# Editing a minibinder against a DUF3168 protein

The target is a DUF3168 domain-containing protein from Mycobacteriales.

Target sequence: MTEIYVPDDPLVPFEEFLAARLAAKFANVRVAQNLSEGWQPGSPPEVVLADDSGPMRYPVETLPQVRVTVWADGRTNARAIAGHALGLLLCVKVPGIAKVLPGTLLIDDRDDRTGGWFASFTVRTRVRTVPTTA

Starting binder sequence: MRNHEYVDYLLKEYGFSDNDQFYVMFRFFEFINDNYGFDGLNEKKLKYIMKRFVDENSDVRKLIRQ

This is the structural model for those sequences.
């Protein structure tokens, strides 16, 4: 029997955590790994998670950066949701993620493709590998 | 009060404008990471760290509305 160590997906725990926690403060925020097709201003805000990759410390852990991008119909709304998400990720334990640390500073701008506004930042994570049988 | 809500409260109490709040929050979390780490945070510790953060970082202190 040969055991190998497989990277775990950071986005699933992040998605579940943020969906549950953001609902307590913001109505109708969708948390997902892709922006809804046809999203436009007036649609409910969306928090989109992407794995920006990172180094691996095999066999123990990976260190992915997770990008968090909020689309909303205005700068203030996009930044408010992004700021709250950042605070949650750093101040509250995220189940399934060993550690969350600040990444890159927020970028926000108007999104000419949708007409809405986005606010985007990253966090650095430590994610334990999962032993599995080869 | 949850820790992230308390951080939001502290930023408002210090008088940072809405436009600067995310920038200051990010700088504050960097300061926590560099000096303390995120394990074991509570409101008392966050209040102490915030005061030290503002005292030690004049560029941040200048963003407080007068």
């Amino acid at each position: 029997m040969t055991e190998i160590y497989v990277p775990d997906d950071p986005l699933v725990p992040f998605e579940e955590f943020l969906a549950a926690r953001l609902a307590a403060k913001f109505a109708n925020v969708r948390v997902a790994q892709n922006l809804s097709e046809g999203w436009q201003p007036g649609s409910p805000p969306e928090v989109v998670l992407a794995d920006d990759s990172g180094p691996m410390r095999y066999p123990v852990e990976t260190l992915p950066q997770v990008r968090v991008t909020v689309w909303a119909d205005g700068r203030t709304n996009a930044r408010a949701i992004a700021g709250h998400a950042l605070g949650l990720l750093l101040c509250v334990k995220v189940p399934g993620i060993a550690k969350v640390l600040p990444g890159t500073l927020l970028i926000d701008d108007r999104d000419d493709r949708t007409g809405g506004w986005f606010a985007s930042f990253t966090v650095r994570t430590r994610v334990r590998t999962v032993p599995t049988t080869a | 009060m949850r820790n992230h809500e308390y951080v939001d409260y502290l930023l408002k109490e210090y008088g940072f404008s809405d436009n600067d709040q995310f920038y200051v929050m990010f700088r504050f979390f960097e300061f926590i990471n560099d000096n303390y780490g995120f394990d074991g945070l509570n409101e008392k510790k966050l209040k102490y760290i915030m005061k030290r953060f503002v005292d030690e970082n004049s560029d941040v202190r200048k963003l407080i509305r007068q």

All structures here, and the effects of every sequence change, come from computational prediction rather than measurement.

## 1. Phenylalanine 26 to valine

Each design is compared with the reference, the best so far, initially the starting binder. Its Phe26, in helix 2, rests against target Leu86 and the stretch from Pro102 to Leu105. Is predicted binding tighter or looser with valine there?

Looser. The binder has no reliable placement, probably because valine is too small to cover the surface that the ring spans.

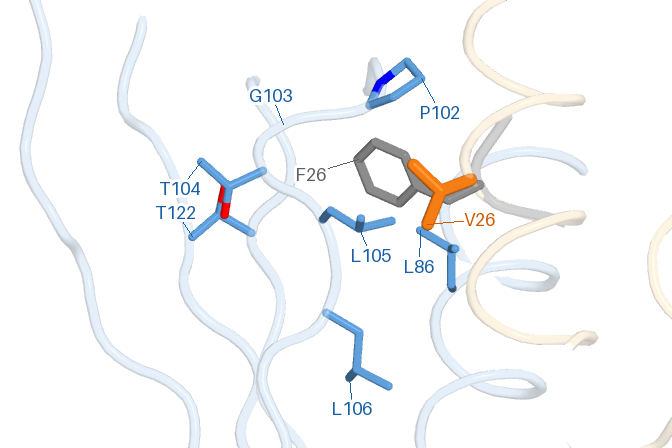
Phenylalanine 26 (gray) to valine (orange), overlaid on the reference pose, with target residues including Leu86 and Pro102 to Leu105 in blue. These views use one predicted model apiece and draw its polar contacts as dashes; a bond that most other predictions lack is treated as absent in the text.

## 2. Asparagine 19 to aspartate

Binder Asn19, in helix 2, shares a backbone hydrogen bond with target Arg79. Could aspartate give a tighter hold?

No, the predicted hold is looser, and the binding position is uncertain. An acid near arginine looks attractive, and a backbone bond could survive the swap, so the contacts leave this result unexplained.

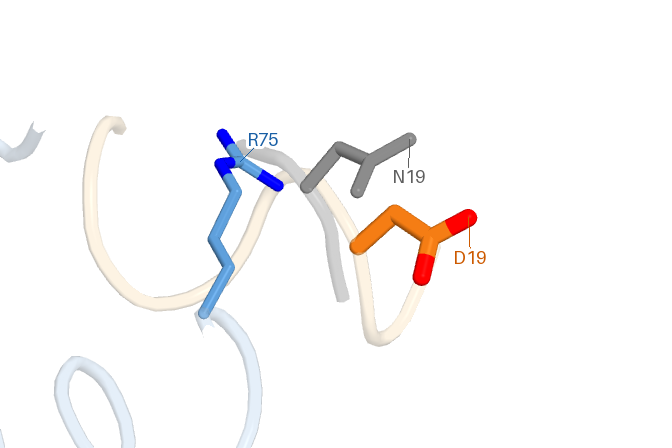
Asparagine 19 to aspartate, beside target Arg75.

## 3. Aspartate 55 to glutamate

Binder Asp55, in helix 3, has no consistent contact with the target. Where does a design with glutamate there stand in predicted binding?

Behind the reference, with no dependable bound arrangement. The edit keeps the charge and lies away from the target, so any effect is presumably indirect.

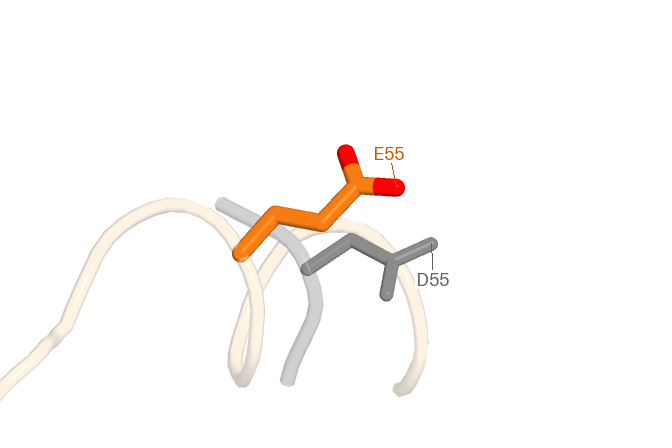
Aspartate 55 to glutamate, with no target residue near enough to show.

## 4. Phenylalanine 26 to arginine

The binder's Phe26 ring covers target Leu86 and Pro102 through Leu105. Is a design with arginine in its place expected to bind worse?

Yes, worse, and its contacts cannot be read reliably. Arginine has the reach that valine lacks but brings charge to a largely nonpolar patch, suggesting that the site needs both bulk and hydrophobicity.

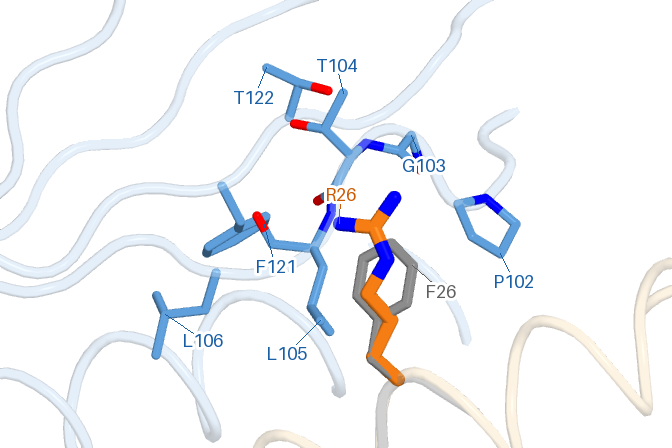
Phenylalanine 26 to arginine, overlaid on the reference pose near target Pro102 to Leu106, Phe121 and Thr122.

## 5. Glutamate 30 to aspartate

Binder Glu30, in helix 2, only grazes target Pro102. Is the aspartate design predicted to be worse at binding than the reference?

Yes, worse, with no clear binding position. So faint a contact explains little, though aspartate is less suited to helices than glutamate and may unsettle this one.

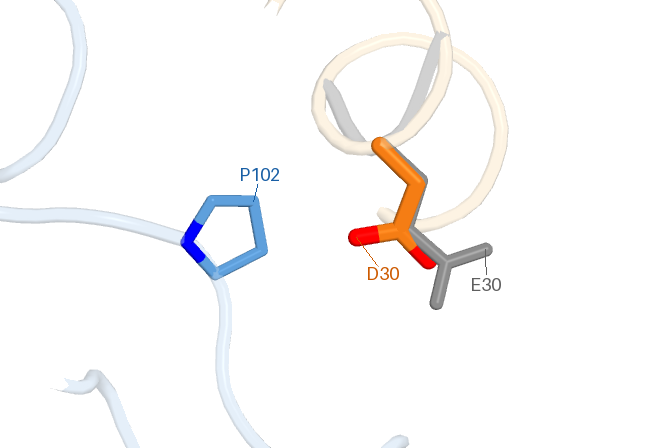
Glutamate 30 to aspartate, superimposed on the reference pose beside target Pro102.

## 6. Phenylalanine 29 to tyrosine

Binder Phe29, in helix 2, nestles against target Leu86, Gly87, Leu90 and Cys91. Is there any binding benefit from tyrosine?

None: it is a predicted liability, and the complex becomes uncertain. Tyrosine adds only a hydroxyl, so this nonpolar site may lack the room or the hydrogen-bond partner to accept it.

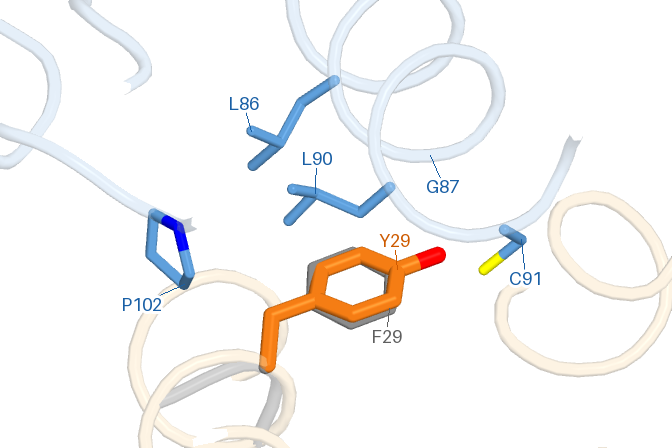
Phenylalanine 29 to tyrosine, overlaid on the reference pose among target Leu86, Gly87, Leu90 and Cys91.

## 7. Methionine 25 to threonine

Binder Met25, in helix 2, lies over target Gly83. Does threonine make modelled binding tighter or looser?

Looser, and no trustworthy placement emerges. Having no side chain, glycine leaves a hollow on the target helix, which flexible methionine probably fills better than short, polar threonine.

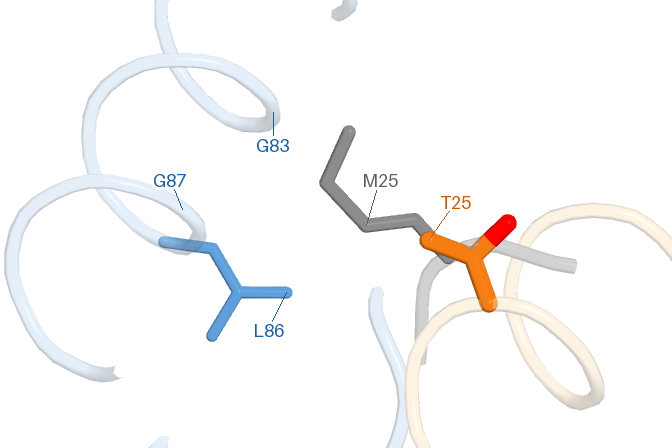
Methionine 25 to threonine, near target Gly83, Leu86 and Gly87.

## 8. Tyrosine 23 to glutamate

Binder Tyr23, in helix 2, leans on target Leu105. Could glutamate tighten the hold?

No, a looser hold is predicted, without a well-defined complex. A charged carboxylate is likely a poorer neighbour for leucine than an aromatic ring.

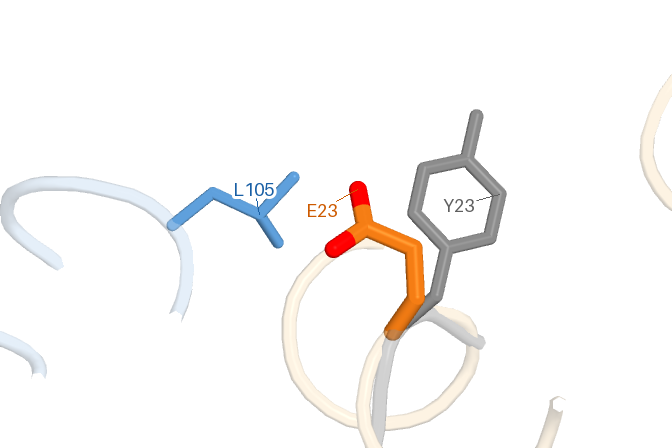
Tyrosine 23 to glutamate, laid onto the reference pose beside target Leu105.

## 9. Valine 7 to glutamine

Binder Val7, in helix 1, makes no lasting target contact. Where does the glutamine design stand relative to the reference?

Behind it in predicted binding, so the starting binder remains the reference. The placement is unreliable and the contacts offer no explanation, although valine might support the binder's own packing.

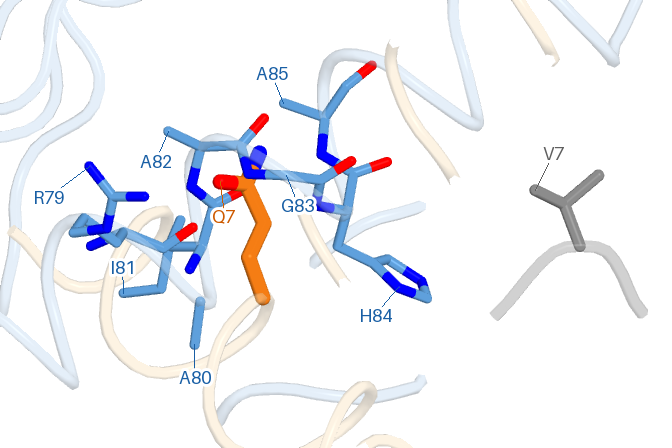
Valine 7 to glutamine, overlaid on the reference pose alongside target Arg79 to Ala85.

## 10. Aspartate 8 to glutamate

Binder Asp8, in helix 1, just brushes target Lys25. Is the glutamate design going to bind worse?

No, it is predicted to bind better and becomes the reference. Glu8 forms a salt bridge with target Lys25 and a hydrogen bond to target His84, probably because the extra methylene brings its carboxylate within reach.

Elsewhere, binder Asn19 gains a hydrogen bond to target Thr76, while binder Phe22 trades contact with target Leu86 and Leu106 for Arg79 and Leu105.

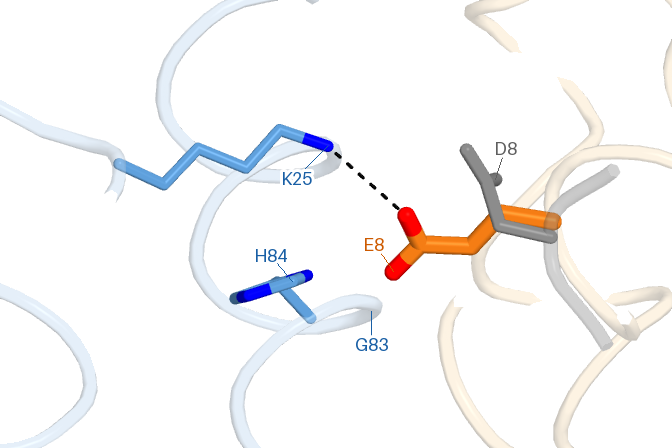
Aspartate 8 to glutamate, with target Lys25, Gly83 and His84.

## 11. Glutamate 30 to threonine

In the new reference, binder Glu30 skims target Pro102 and Gly103. Is a design with threonine there worse at binding?

No, it is computed to be better, and Thr30 joins Glu8 in the reference. Threonine only grazes target Pro102, so contacts do not explain the gain. Removing charge beside a nonpolar patch may help, which would fit the lack of benefit from aspartate.

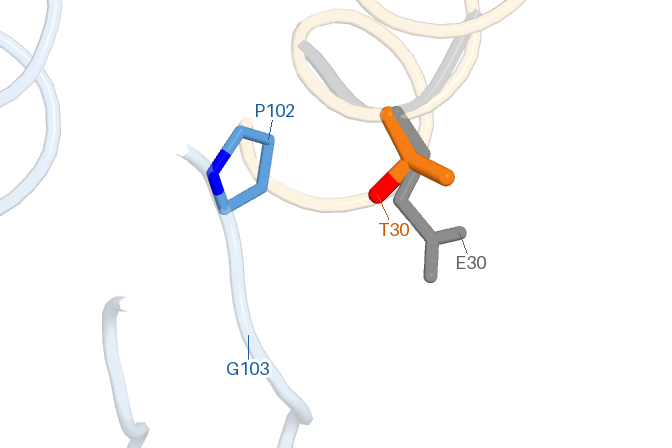
Glutamate 30 to threonine, beside target Pro102 and Gly103.

## 12. Phenylalanine 38 to aspartate

Phe38, in a binder loop, presses against target Leu90, Leu101 and Pro102. Does aspartate bring any binding benefit?

None: it is a large predicted liability. The binder finds no convincing position, likely because a small acid cannot cover this hydrophobic cluster and is costly to bury against it.

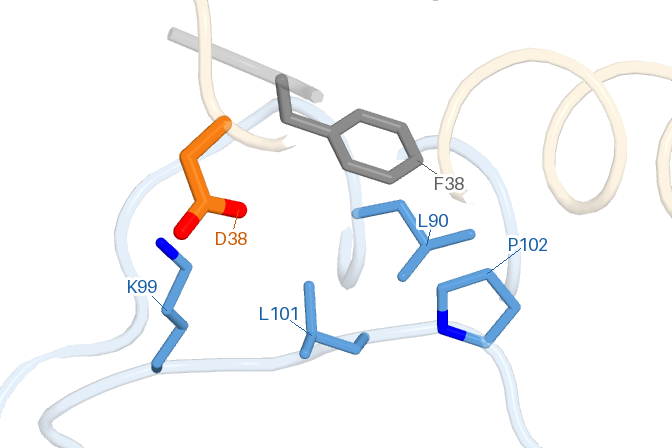
Phenylalanine 38 to aspartate, superimposed on the reference pose near target Leu90, Lys99, Leu101 and Pro102.

## 13. Phenylalanine 29 to isoleucine

Binder Phe29 sits against target Leu86, Gly87, Leu90 and Cys91. Is predicted binding tighter or looser with isoleucine?

Far looser, with no reliable set of contacts. Isoleucine is hydrophobic too, but shorter and branched. Together with the tyrosine result, this suggests a site suited to a flat ring with no polar tip.

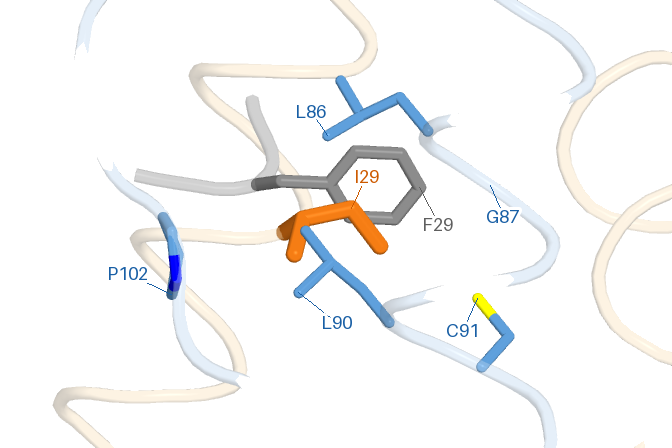
Phenylalanine 29 to isoleucine, among target Leu86, Gly87, Leu90 and Cys91.

## 14. Histidine 4 to phenylalanine

Binder His4, in helix 1, tucks against target Gly87, Leu88 and Cys91. Could phenylalanine give a tighter hold?

No, the modelled hold is much looser, and the binding arrangement is in doubt. The larger ring may crowd the target helix where it passes close to the binder, or histidine's polar nitrogens may matter.

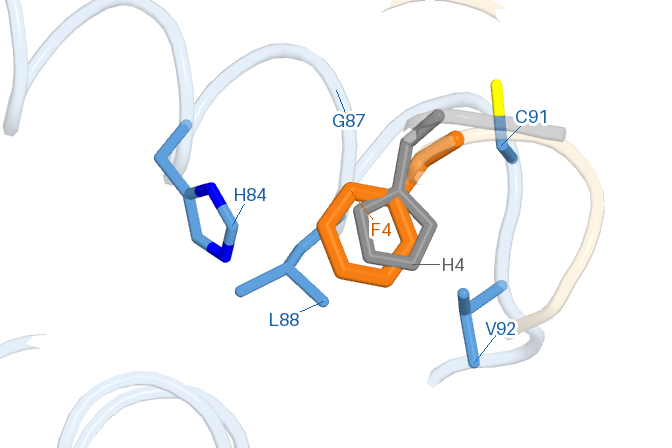
Histidine 4 to phenylalanine, near target His84, Gly87, Leu88, Cys91 and Val92.

## 15. Asparagine 19 to tryptophan

Binder Asn19 now has a hydrogen bond to target Thr76 as well as the backbone bond with target Arg79. Where does the tryptophan design stand in predicted binding?

Behind the reference. Trp19 keeps the backbone bond and lies against target Arg75, but the Thr76 bond is gone, and the new packing apparently does not compensate. With aspartate also falling behind, a small, neutral amide seems to suit this position.

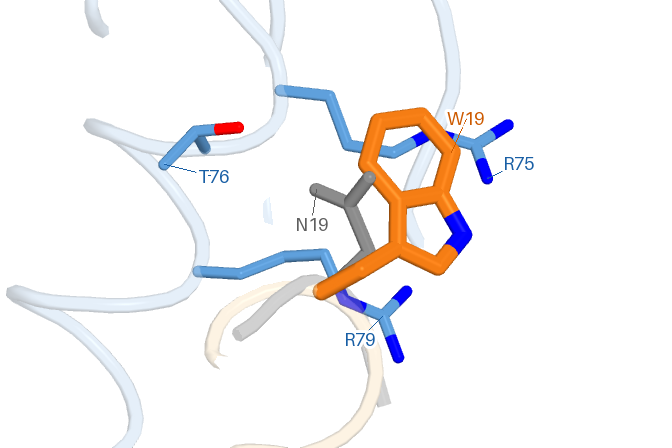
Asparagine 19 to tryptophan, with target Arg75, Thr76 and Arg79.

## 16. Arginine 2 to glutamate

Arg2, in the binder's opening loop, sits near another positive residue, target Arg21. Is a design with glutamate there expected to bind worse?

No, far better, and Glu2 is carried forward with Glu8 and Thr30. It forms a salt bridge with target Arg21. The gain is probably so large because one edit both removes a repulsion and adds an attraction.

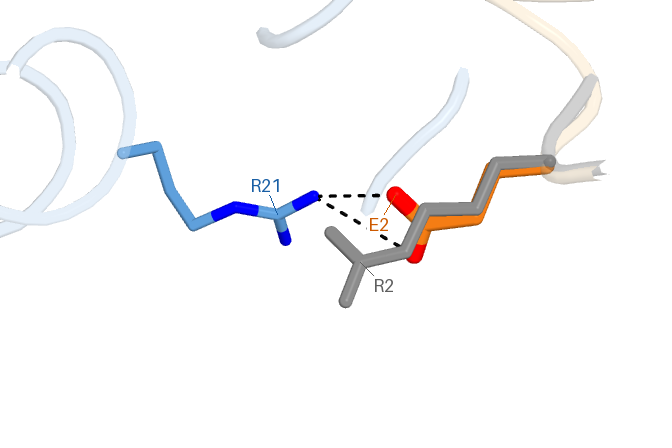
Arginine 2 to glutamate, beside target Arg21.

## 17. Glutamate 8 to lysine

Binder Glu8 has a salt bridge with target Lys25 and a hydrogen bond to target His84. Is the lysine design worse at binding than the reference?

Yes, it is predicted to be far worse. Lys8 still hydrogen-bonds to His84, but the salt bridge disappears. That loss is the likely cause, perhaps compounded by a positive charge near Lys25.

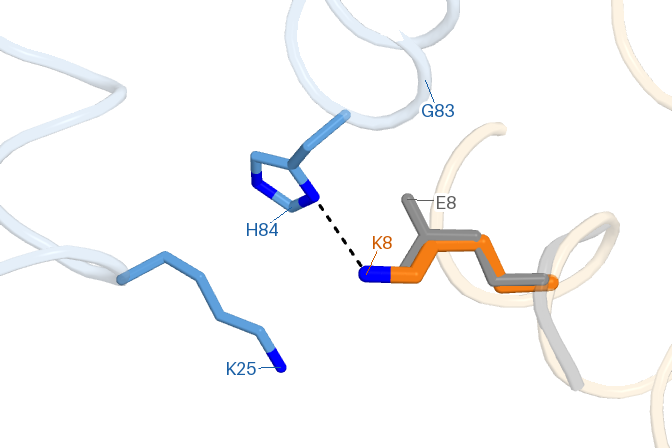
Glutamate 8 to lysine, near target Lys25, Gly83 and His84.

## 18. Glutamate 8 to histidine

In the reference, binder Glu8 links target Lys25 and His84. Is there any binding benefit from histidine at position 8?

None: it is a heavy predicted liability. His8 settles against target Gly83 and His84 and makes neither polar link. Since histidine is mostly neutral, losing those links appears costly even without added repulsion.

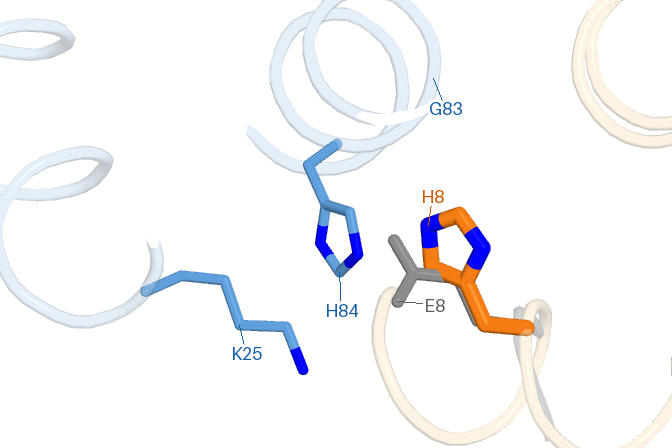
Glutamate 8 to histidine, with target Lys25, Gly83 and His84.

## The resulting binder

The best overall is design 16, whose predicted binding is far better than that of the starting binder. It carries arginine 2 to glutamate, aspartate 8 to glutamate and glutamate 30 to threonine.

Final binder sequence: MENHEYVEYLLKEYGFSDNDQFYVMFRFFTFINDNYGFDGLNEKKLKYIMKRFVDENSDVRKLIRQ

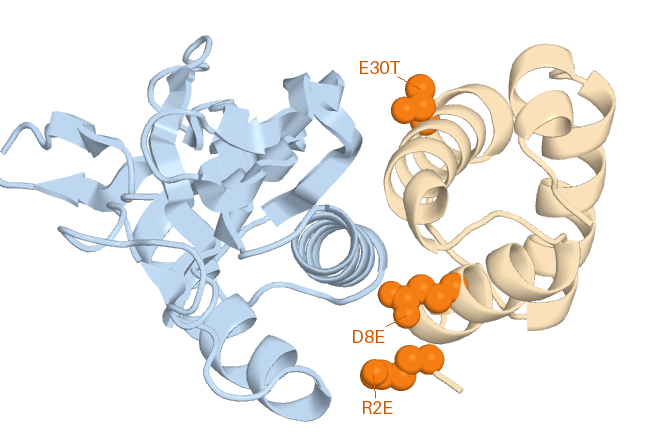
The whole final complex, with the target in pale blue, the binder in pale orange and its edited side chains, Glu2, Glu8 and Thr30, as orange spheres.

## What this target wants from a binder

The predictions favor an aromatic, hydrophobic centre. In the final complex, binder Phe26 covers target Leu86, Gly103 and Thr104, binder Phe29 meets target Leu86, Gly87, Leu90 and Cys91, and binder Phe38 rests on target Leu90, Leu101 and Pro102. Binder Phe22 extends this surface toward target Ala82 and Phe121, and binder Asn3 and Asn33 touch target Cys91 and Pro102 respectively, though no edit tests these three positions.

Along the target helix, they favor a close fit: a compact histidine at binder position 4 over target Gly87, and a long, nonpolar methionine at position 25 over target Gly83.

Around this centre, they favor glutamates at binder positions 2 and 8, paired with target Arg21 and Lys25. At position 8, length appears to matter as well as charge. Neutral, polar residues do best at two other binder positions: asparagine at 19, bonded to target Thr76, and threonine at 30.

The predictions argue against shrinking, charging or hydroxylating the tested phenylalanines, enlarging His4, putting an acid at binder position 19 or 23, and facing target Arg21 or Lys25 with positive charge. They also favor keeping binder Val7 and Asp55 over the alternatives tried, even though neither has a steady contact with the target.